# Nanobody design against ribosome hibernation promoting factor

The target was ribosome hibernation promoting factor, a bacterial protein that helps keep idle ribosomes inactive. The binding site lay along a helix and the neighbouring strands, near the target's N terminus.

Target sequence: MNLQIQSHDFALTEGLRQHVETRLACALNHGQEVVTRIVVRLADVNGPRGGEDKSCSIEVRIKGAPALVVEDTQSDLYVAVDRASGRIGRTLDRYLARRREAAMPAASQQPSPAEERP

The starting binder was a 123-residue nanobody: QVQLQESGGGLVQAGGSLRLTCALSERPPNLLYMGWFRQPPGKEREFVASLFWWSDSTHYTDSVKGRFTISRDNAENTLYLQMNSLKTEDTAVYYCAASRGIGPPSDRLYAYWGQGTQVTVSS

Backbone model:
């Protein structure tokens, strides 16, 4: 697994880097076996003007599947990171549940009577 | 079981260099951090360096900044500590460690430990 953090038009501080790393570890640690890459994109869209203009985009690449992507925009970049991290964690959970359910119906519906036990 | 094995310790003159290696028998589930600790003679074990496994972000204790470098192999089963400009104060048993999970930085995060390798720096 590989985590990359990109910042656009501002310097990525050590504190913000650590915050992103900690939040993503909490949100995605349970998916390490299937996640191959995480890309976090941080932006300050309006710069000195202010407002709800700090964005966090999180892309999670999964073996043999389309990437999962979320984005959140707030007035505080730490809040945008927190919300996006929570959303990508829940998105990964739904993906893993669907993947597990898709594997189960074939196995649970048609046990072979010709094979007693493997 | 996860087992950590340090190697590369030895006797070296002050100003010299050593490279410590830590081999993992298998990757711990949910590995987040790996690190190096040391126990100087007659003192408690102390933090030296750590690496966040997902991004390779590093952290060092102040006394080794600029002299020591933590890194890992891309094959992901080996952690390194490059020690340059060694001082007699660096004499210690060096331990490799791996985290058990996520917690505050001041908590004891490390569950897997090697047996240690002796580093002796002579003047």

Numbering is sequential along each chain and follows no antibody scheme. All structures and outcomes here were computed from models of the interface, not measured. Each variant was made from the running best and compared with it.

## 1. Position 52

With proline in place of Phe52 in CDR2, the variant came out far behind the starting design in the prediction. The phenylalanine had rested against target Glu21 and Ala25, whereas the variant could not be placed reliably. Proline removes the aromatic ring and constrains the backbone, and either effect could have mattered.

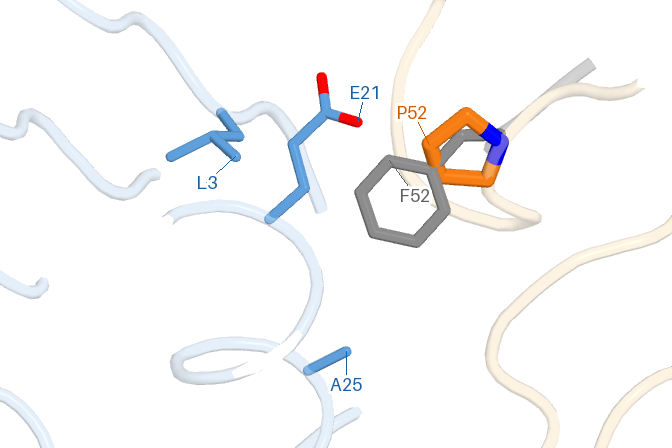
Proline in place of Phe52 near target Leu3, Glu21 and Ala25, with the old side chain gray, the new one orange and target residues blue. Each close-up shows one of several predicted models, with close polar atoms joined by dashes; the description keeps to bonds found in a majority of the models.

## 2. Position 53

Valine in place of Trp53 came out ahead in the prediction and became the running best. This CDR2 tryptophan had only grazed target Met1, and valine made no lasting contact. Elsewhere, binder Ile102 gained packing against target Asn29, while binder Ser55 lost its packing against target Leu3. The large ring was apparently dispensable, though the contacts did not clearly explain the gain.

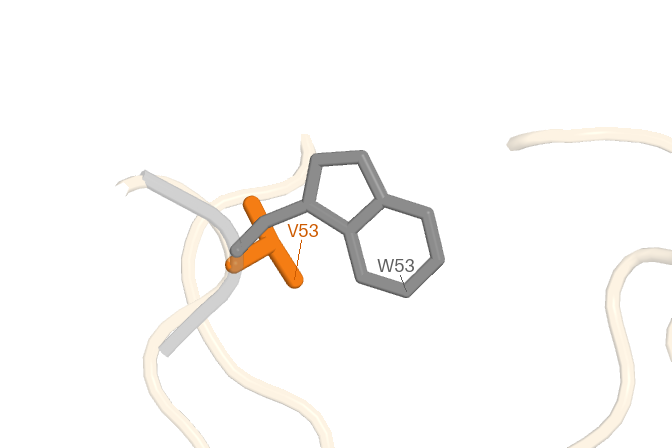
Valine in place of Trp53, with no target residue close enough to be drawn.

## 3. Positions 32, 55 and 102

Valine in place of Leu32, glycine in place of Ser55 and phenylalanine in place of Ile102 together fell far behind. In CDR1, the shorter valine only brushed target Ala25 and Asn29, where leucine had packed. Glycine, lacking a hydroxyl, lost serine's hydrogen bond to target Glu21. In CDR3, phenylalanine kept target Cys26 and Asn29 but lost Ala25. Any of these losses could have contributed.

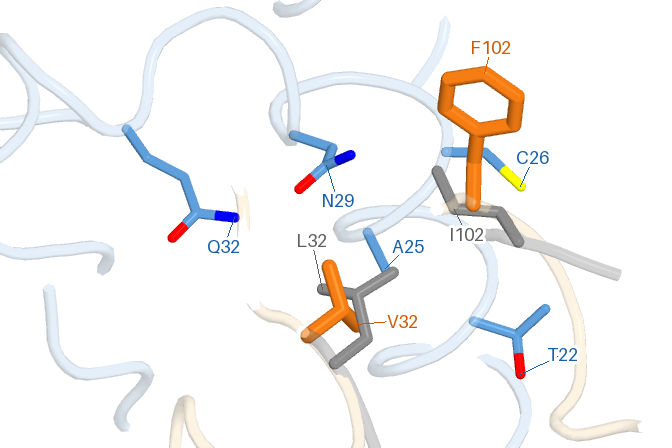
Phenylalanine in place of Ile102 and valine in place of Leu32, near target Ala25, Cys26 and Asn29.

## 4. Position 59

Proline in place of His59 in CDR2 left the design far behind in the prediction. Histidine had scarcely touched target Glu14 and Gln18, yet the variant had no dependable pose. Proline may have distorted the backbone supporting the loop.

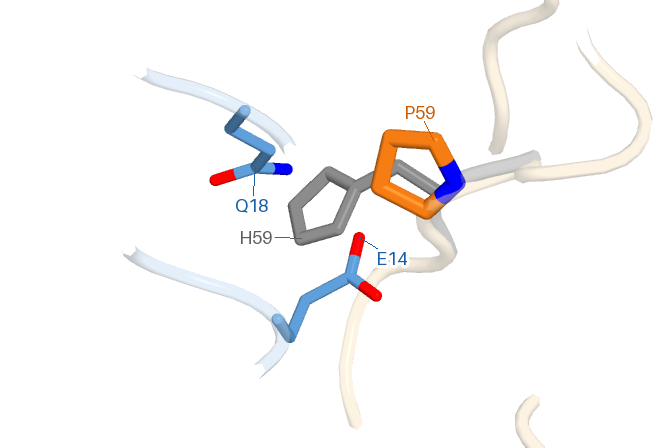
Proline in place of His59, overlaid on the earlier pose near target Glu14 and Gln18.

## 5. Position 52

The prediction put glutamate in place of Phe52 far behind, and no convincing complex emerged. The mutation replaced a ring that had packed on target Glu21 and Ala25 with a negative charge, probably a poor neighbour for both an acid and a methyl group.

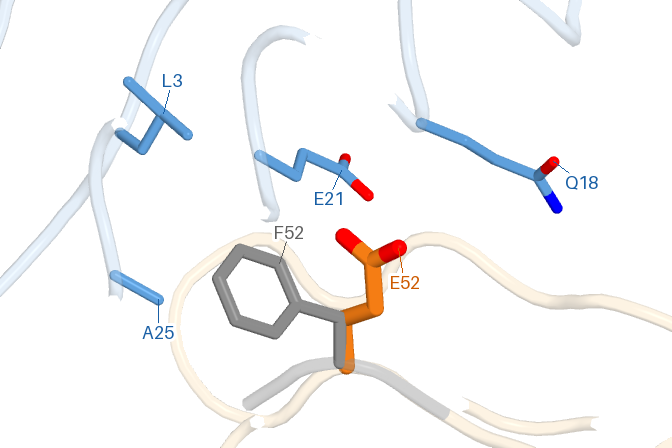
Glutamate in place of Phe52, overlaid on the earlier pose near target Glu21 and Ala25.

## 6. Position 57

Lysine in place of Ser57 in CDR2 came out far behind. Serine had hydrogen-bonded to target Glu21 and packed against target Arg17; with lysine, the pose was uncertain. Although lysine can pair with glutamate, its length and charge may have been unwelcome so near the arginine.

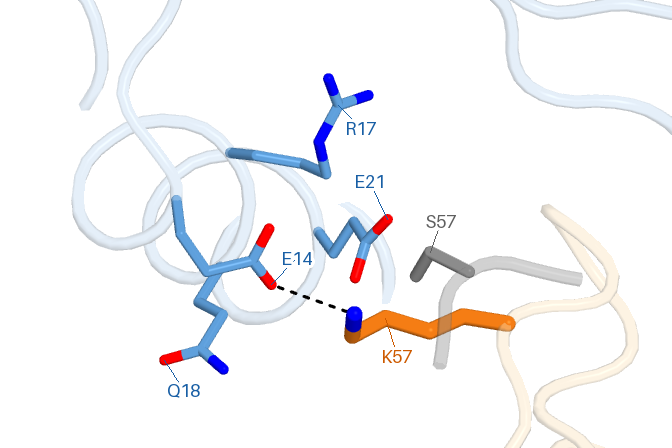
Lysine in place of Ser57, near target Arg17 and Glu21.

## 7. Positions 102, 103 and 104

A variant with valine in place of Ile102, serine in place of Gly103 and arginine in place of Pro104 came out behind. The smaller valine held target Ala25 and Cys26 but no longer reached Asn29. Positions 103 and 104 made no stable contact before or after, so nothing visible offset that loss, though their effect on CDR3's shape could also have mattered.

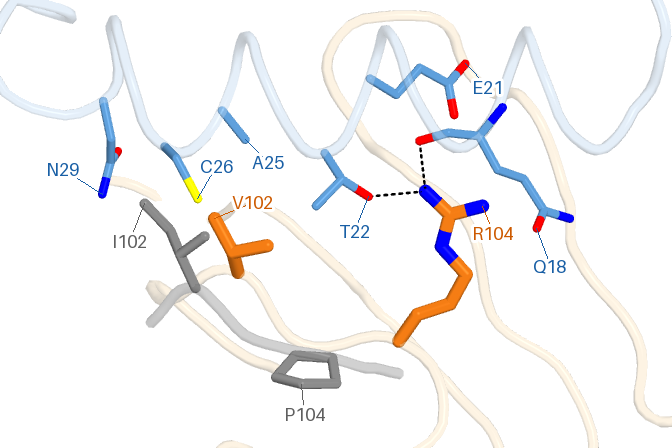
Valine in place of Ile102 and arginine in place of Pro104, near target Gln18, Ala25, Cys26 and Asn29.

## 8. Position 52

With tryptophan in place of Phe52, the design dropped far behind. Phenylalanine's packing on target Glu21 and Ala25 gave way to an unreliable pose. Being aromatic was evidently not enough, and the larger ring may not have fitted against the helix.

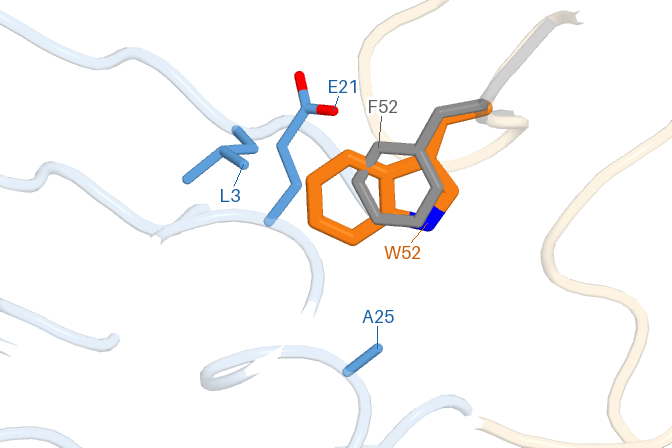
Tryptophan in place of Phe52, near target Leu3, Glu21 and Ala25.

## 9. Position 52

Methionine in place of Phe52 came out far behind in the prediction. It only grazed target Glu21 and lost the packing on Ala25, while binder Ile102 lost its packing on target Asn29. A flexible hydrophobic chain seemed unable to replace the flat ring.

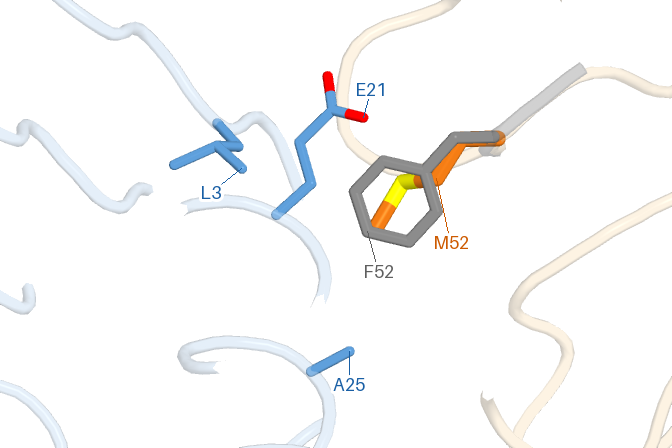
Methionine in place of Phe52, near target Leu3, Glu21 and Ala25.

## 10. Positions 104, 105 and 106

Arginine in place of Pro104, threonine in place of Pro105 and aspartate in place of Ser106 came out ahead, and all three mutations joined the running best. None of the old residues had held the target steadily. Arginine, long and rich in hydrogen-bond donors, now packed against target Gln18 and bonded to it. Thr105 and Asp106 made no steady contact, and binder Ile102 lost its packing on target Asn29.

The same arginine had found no partner in variant 7. Its new neighbours may have helped position it, so the gain could not be assigned to one mutation.

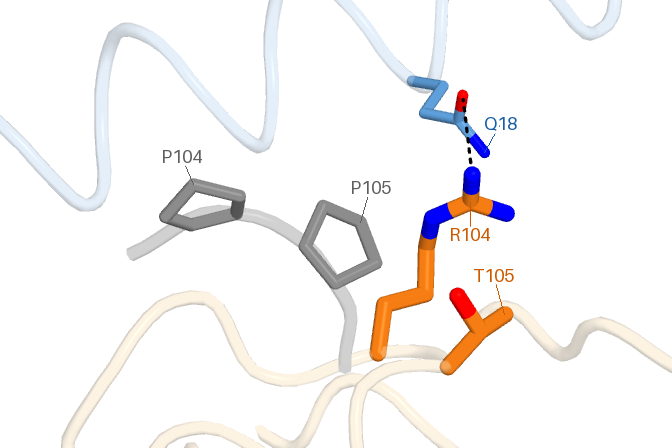
Arginine in place of Pro104 and threonine in place of Pro105 near target Gln18, with the old binder overlaid on the new pose.

## 11. Positions 52, 57 and 100

Combining asparagine in place of Phe52, asparagine in place of Ser57 and tyrosine in place of Arg100 put the design far behind. Phe52 had packed on the helix, Ser57 had bonded to target Glu21, and Arg100 in CDR3 had made a backbone hydrogen bond with target Asn29. The variant lacked a credible pose. Losing the ring was a likely cause, though not isolated here.

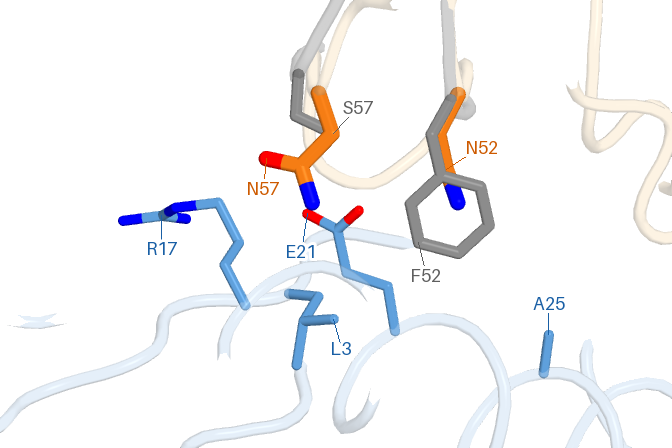
Asparagine in place of both Phe52 and Ser57, overlaid on the earlier pose near target Arg17, Glu21 and Ala25.

## 12. Positions 30, 32 and 58

Serine in place of Asn30, tyrosine in place of Leu32 and leucine in place of Thr58 came out far behind. Tyrosine kept leucine's packing on target Ala25 and Asn29 and added hydrogen bonds to Asn29 and Gln32. Positions 30 and 58 stayed marginal. Binder Ser55 and Ile102 gained packing on target Leu3 and Thr22 respectively, but binder Trp54 lost its packing on target Asn29. Tyrosine may have crowded the tryptophan, although these contacts hardly explained so large a drop.

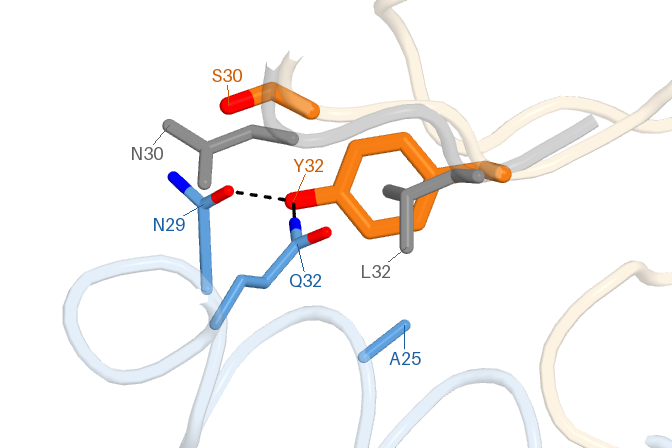
Tyrosine in place of Leu32 and serine in place of Asn30, near target Ala25, Asn29 and Gln32.

## 13. Positions 32, 52 and 57

The prediction placed phenylalanine in place of Leu32, leucine in place of Phe52 and glutamine in place of Ser57 far behind. No trustworthy pose remained. Leu32 and Phe52 had both packed on target Ala25, and Ser57 had bonded to target Glu21. Keeping each position's general chemistry while changing its shape was apparently insufficient.

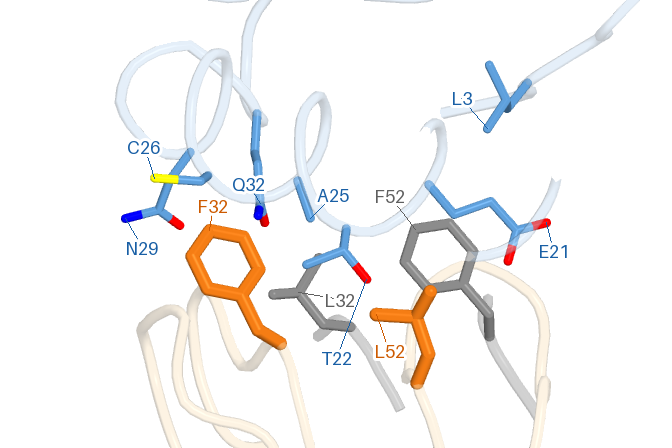
Phenylalanine in place of Leu32 and leucine in place of Phe52, near target Glu21, Ala25 and Asn29.

## 14. Positions 30, 52 and 54

With histidine in place of Asn30, histidine in place of Phe52 and phenylalanine in place of Trp54, the variant came out far behind. Its placement was unresolved. Asn30 had been peripheral, but Trp54 in CDR2 had packed against target Met1, Leu24, Ala25, Leu28, Asn29, Gln32 and Ile38, with hydrogen bonds to Gln32 and, backbone to backbone, Leu3. Phenylalanine is smaller and lacks the ring NH, but losing Phe52's packing could alone have explained the result.

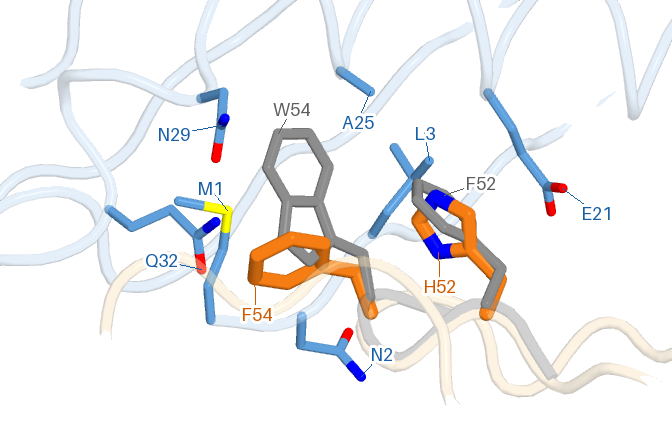
Phenylalanine in place of Trp54 and histidine in place of Phe52, overlaid on the earlier pose near target Leu3, Glu21, Ala25 and Gln32.

## 15. Positions 30, 31 and 104

Tyrosine in place of Asn30, glutamate in place of Leu31 and asparagine in place of Arg104 ended far behind. Both CDR1 positions still only skimmed the target near Gln32. The shorter asparagine lost arginine's hydrogen bond and packing with target Gln18, the clearest change, though the other mutations may have contributed.

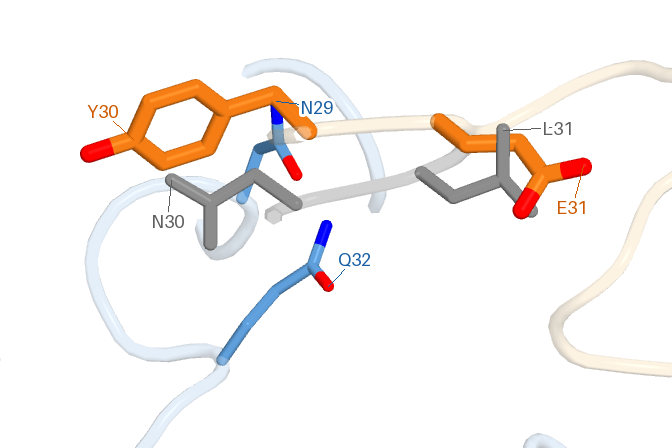
Tyrosine in place of Asn30 and glutamate in place of Leu31, near target Asn29 and Gln32.

## 16. Position 33

Asparagine in place of Tyr33 in CDR1 came out behind in the prediction. Tyrosine had lightly touched target Thr22, while asparagine made no persistent contact. Binder Arg104 traded its hydrogen bond to target Gln18 for a salt bridge with Glu21, suggesting that the tyrosine had helped orient CDR3.

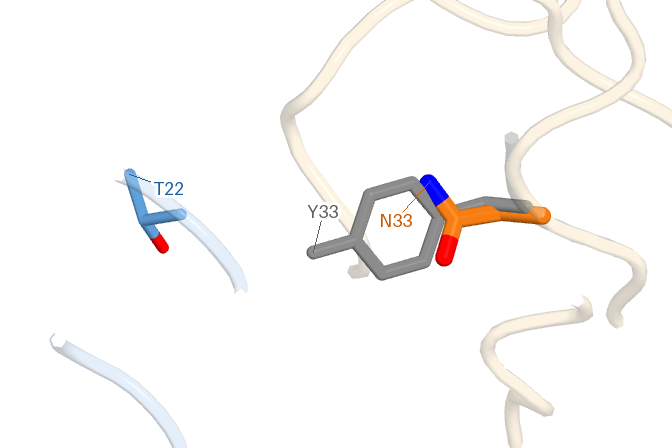
Asparagine in place of Tyr33, near target Thr22.

## The final design

Variant 10 was the overall best, carrying Val53, Arg104, Thr105 and Asp106. It came out ahead of the start, with a confidently predicted interface.

Final sequence: QVQLQESGGGLVQAGGSLRLTCALSERPPNLLYMGWFRQPPGKEREFVASLFVWSDSTHYTDSVKGRFTISRDNAENTLYLQMNSLKTEDTAVYYCAASRGIGRTDDRLYAYWGQGTQVTVSS

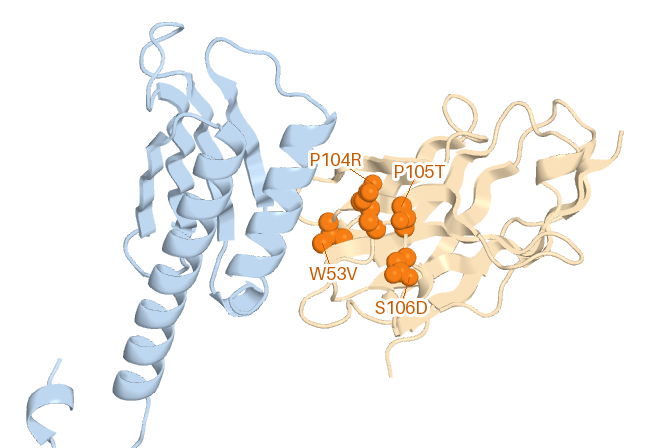
The final complex, with the target pale blue, the binder pale orange and side chains that differ from the start as orange spheres.

## What the target wants

The predictions favored hydrophobic packing around target Ala25, supplied by binder Leu32, Phe52, Trp54 and Ile102. Trp54 made the broadest contact, and no replacement tried for Phe52 was tolerated. Around this core, they favored small hydroxyl side chains at binder positions 55 and 57 for target Glu21, a backbone hydrogen bond between binder Arg100 and target Asn29, and arginine at 104, alongside Thr105 and Asp106, to reach target Gln18. Valine suited position 53 better than tryptophan.

They disfavored proline at binder position 59, lysine at 57 and asparagine at 33. Resizing Leu32, Trp54 or Ile102 also looked risky, although those mutations were tested only in combination.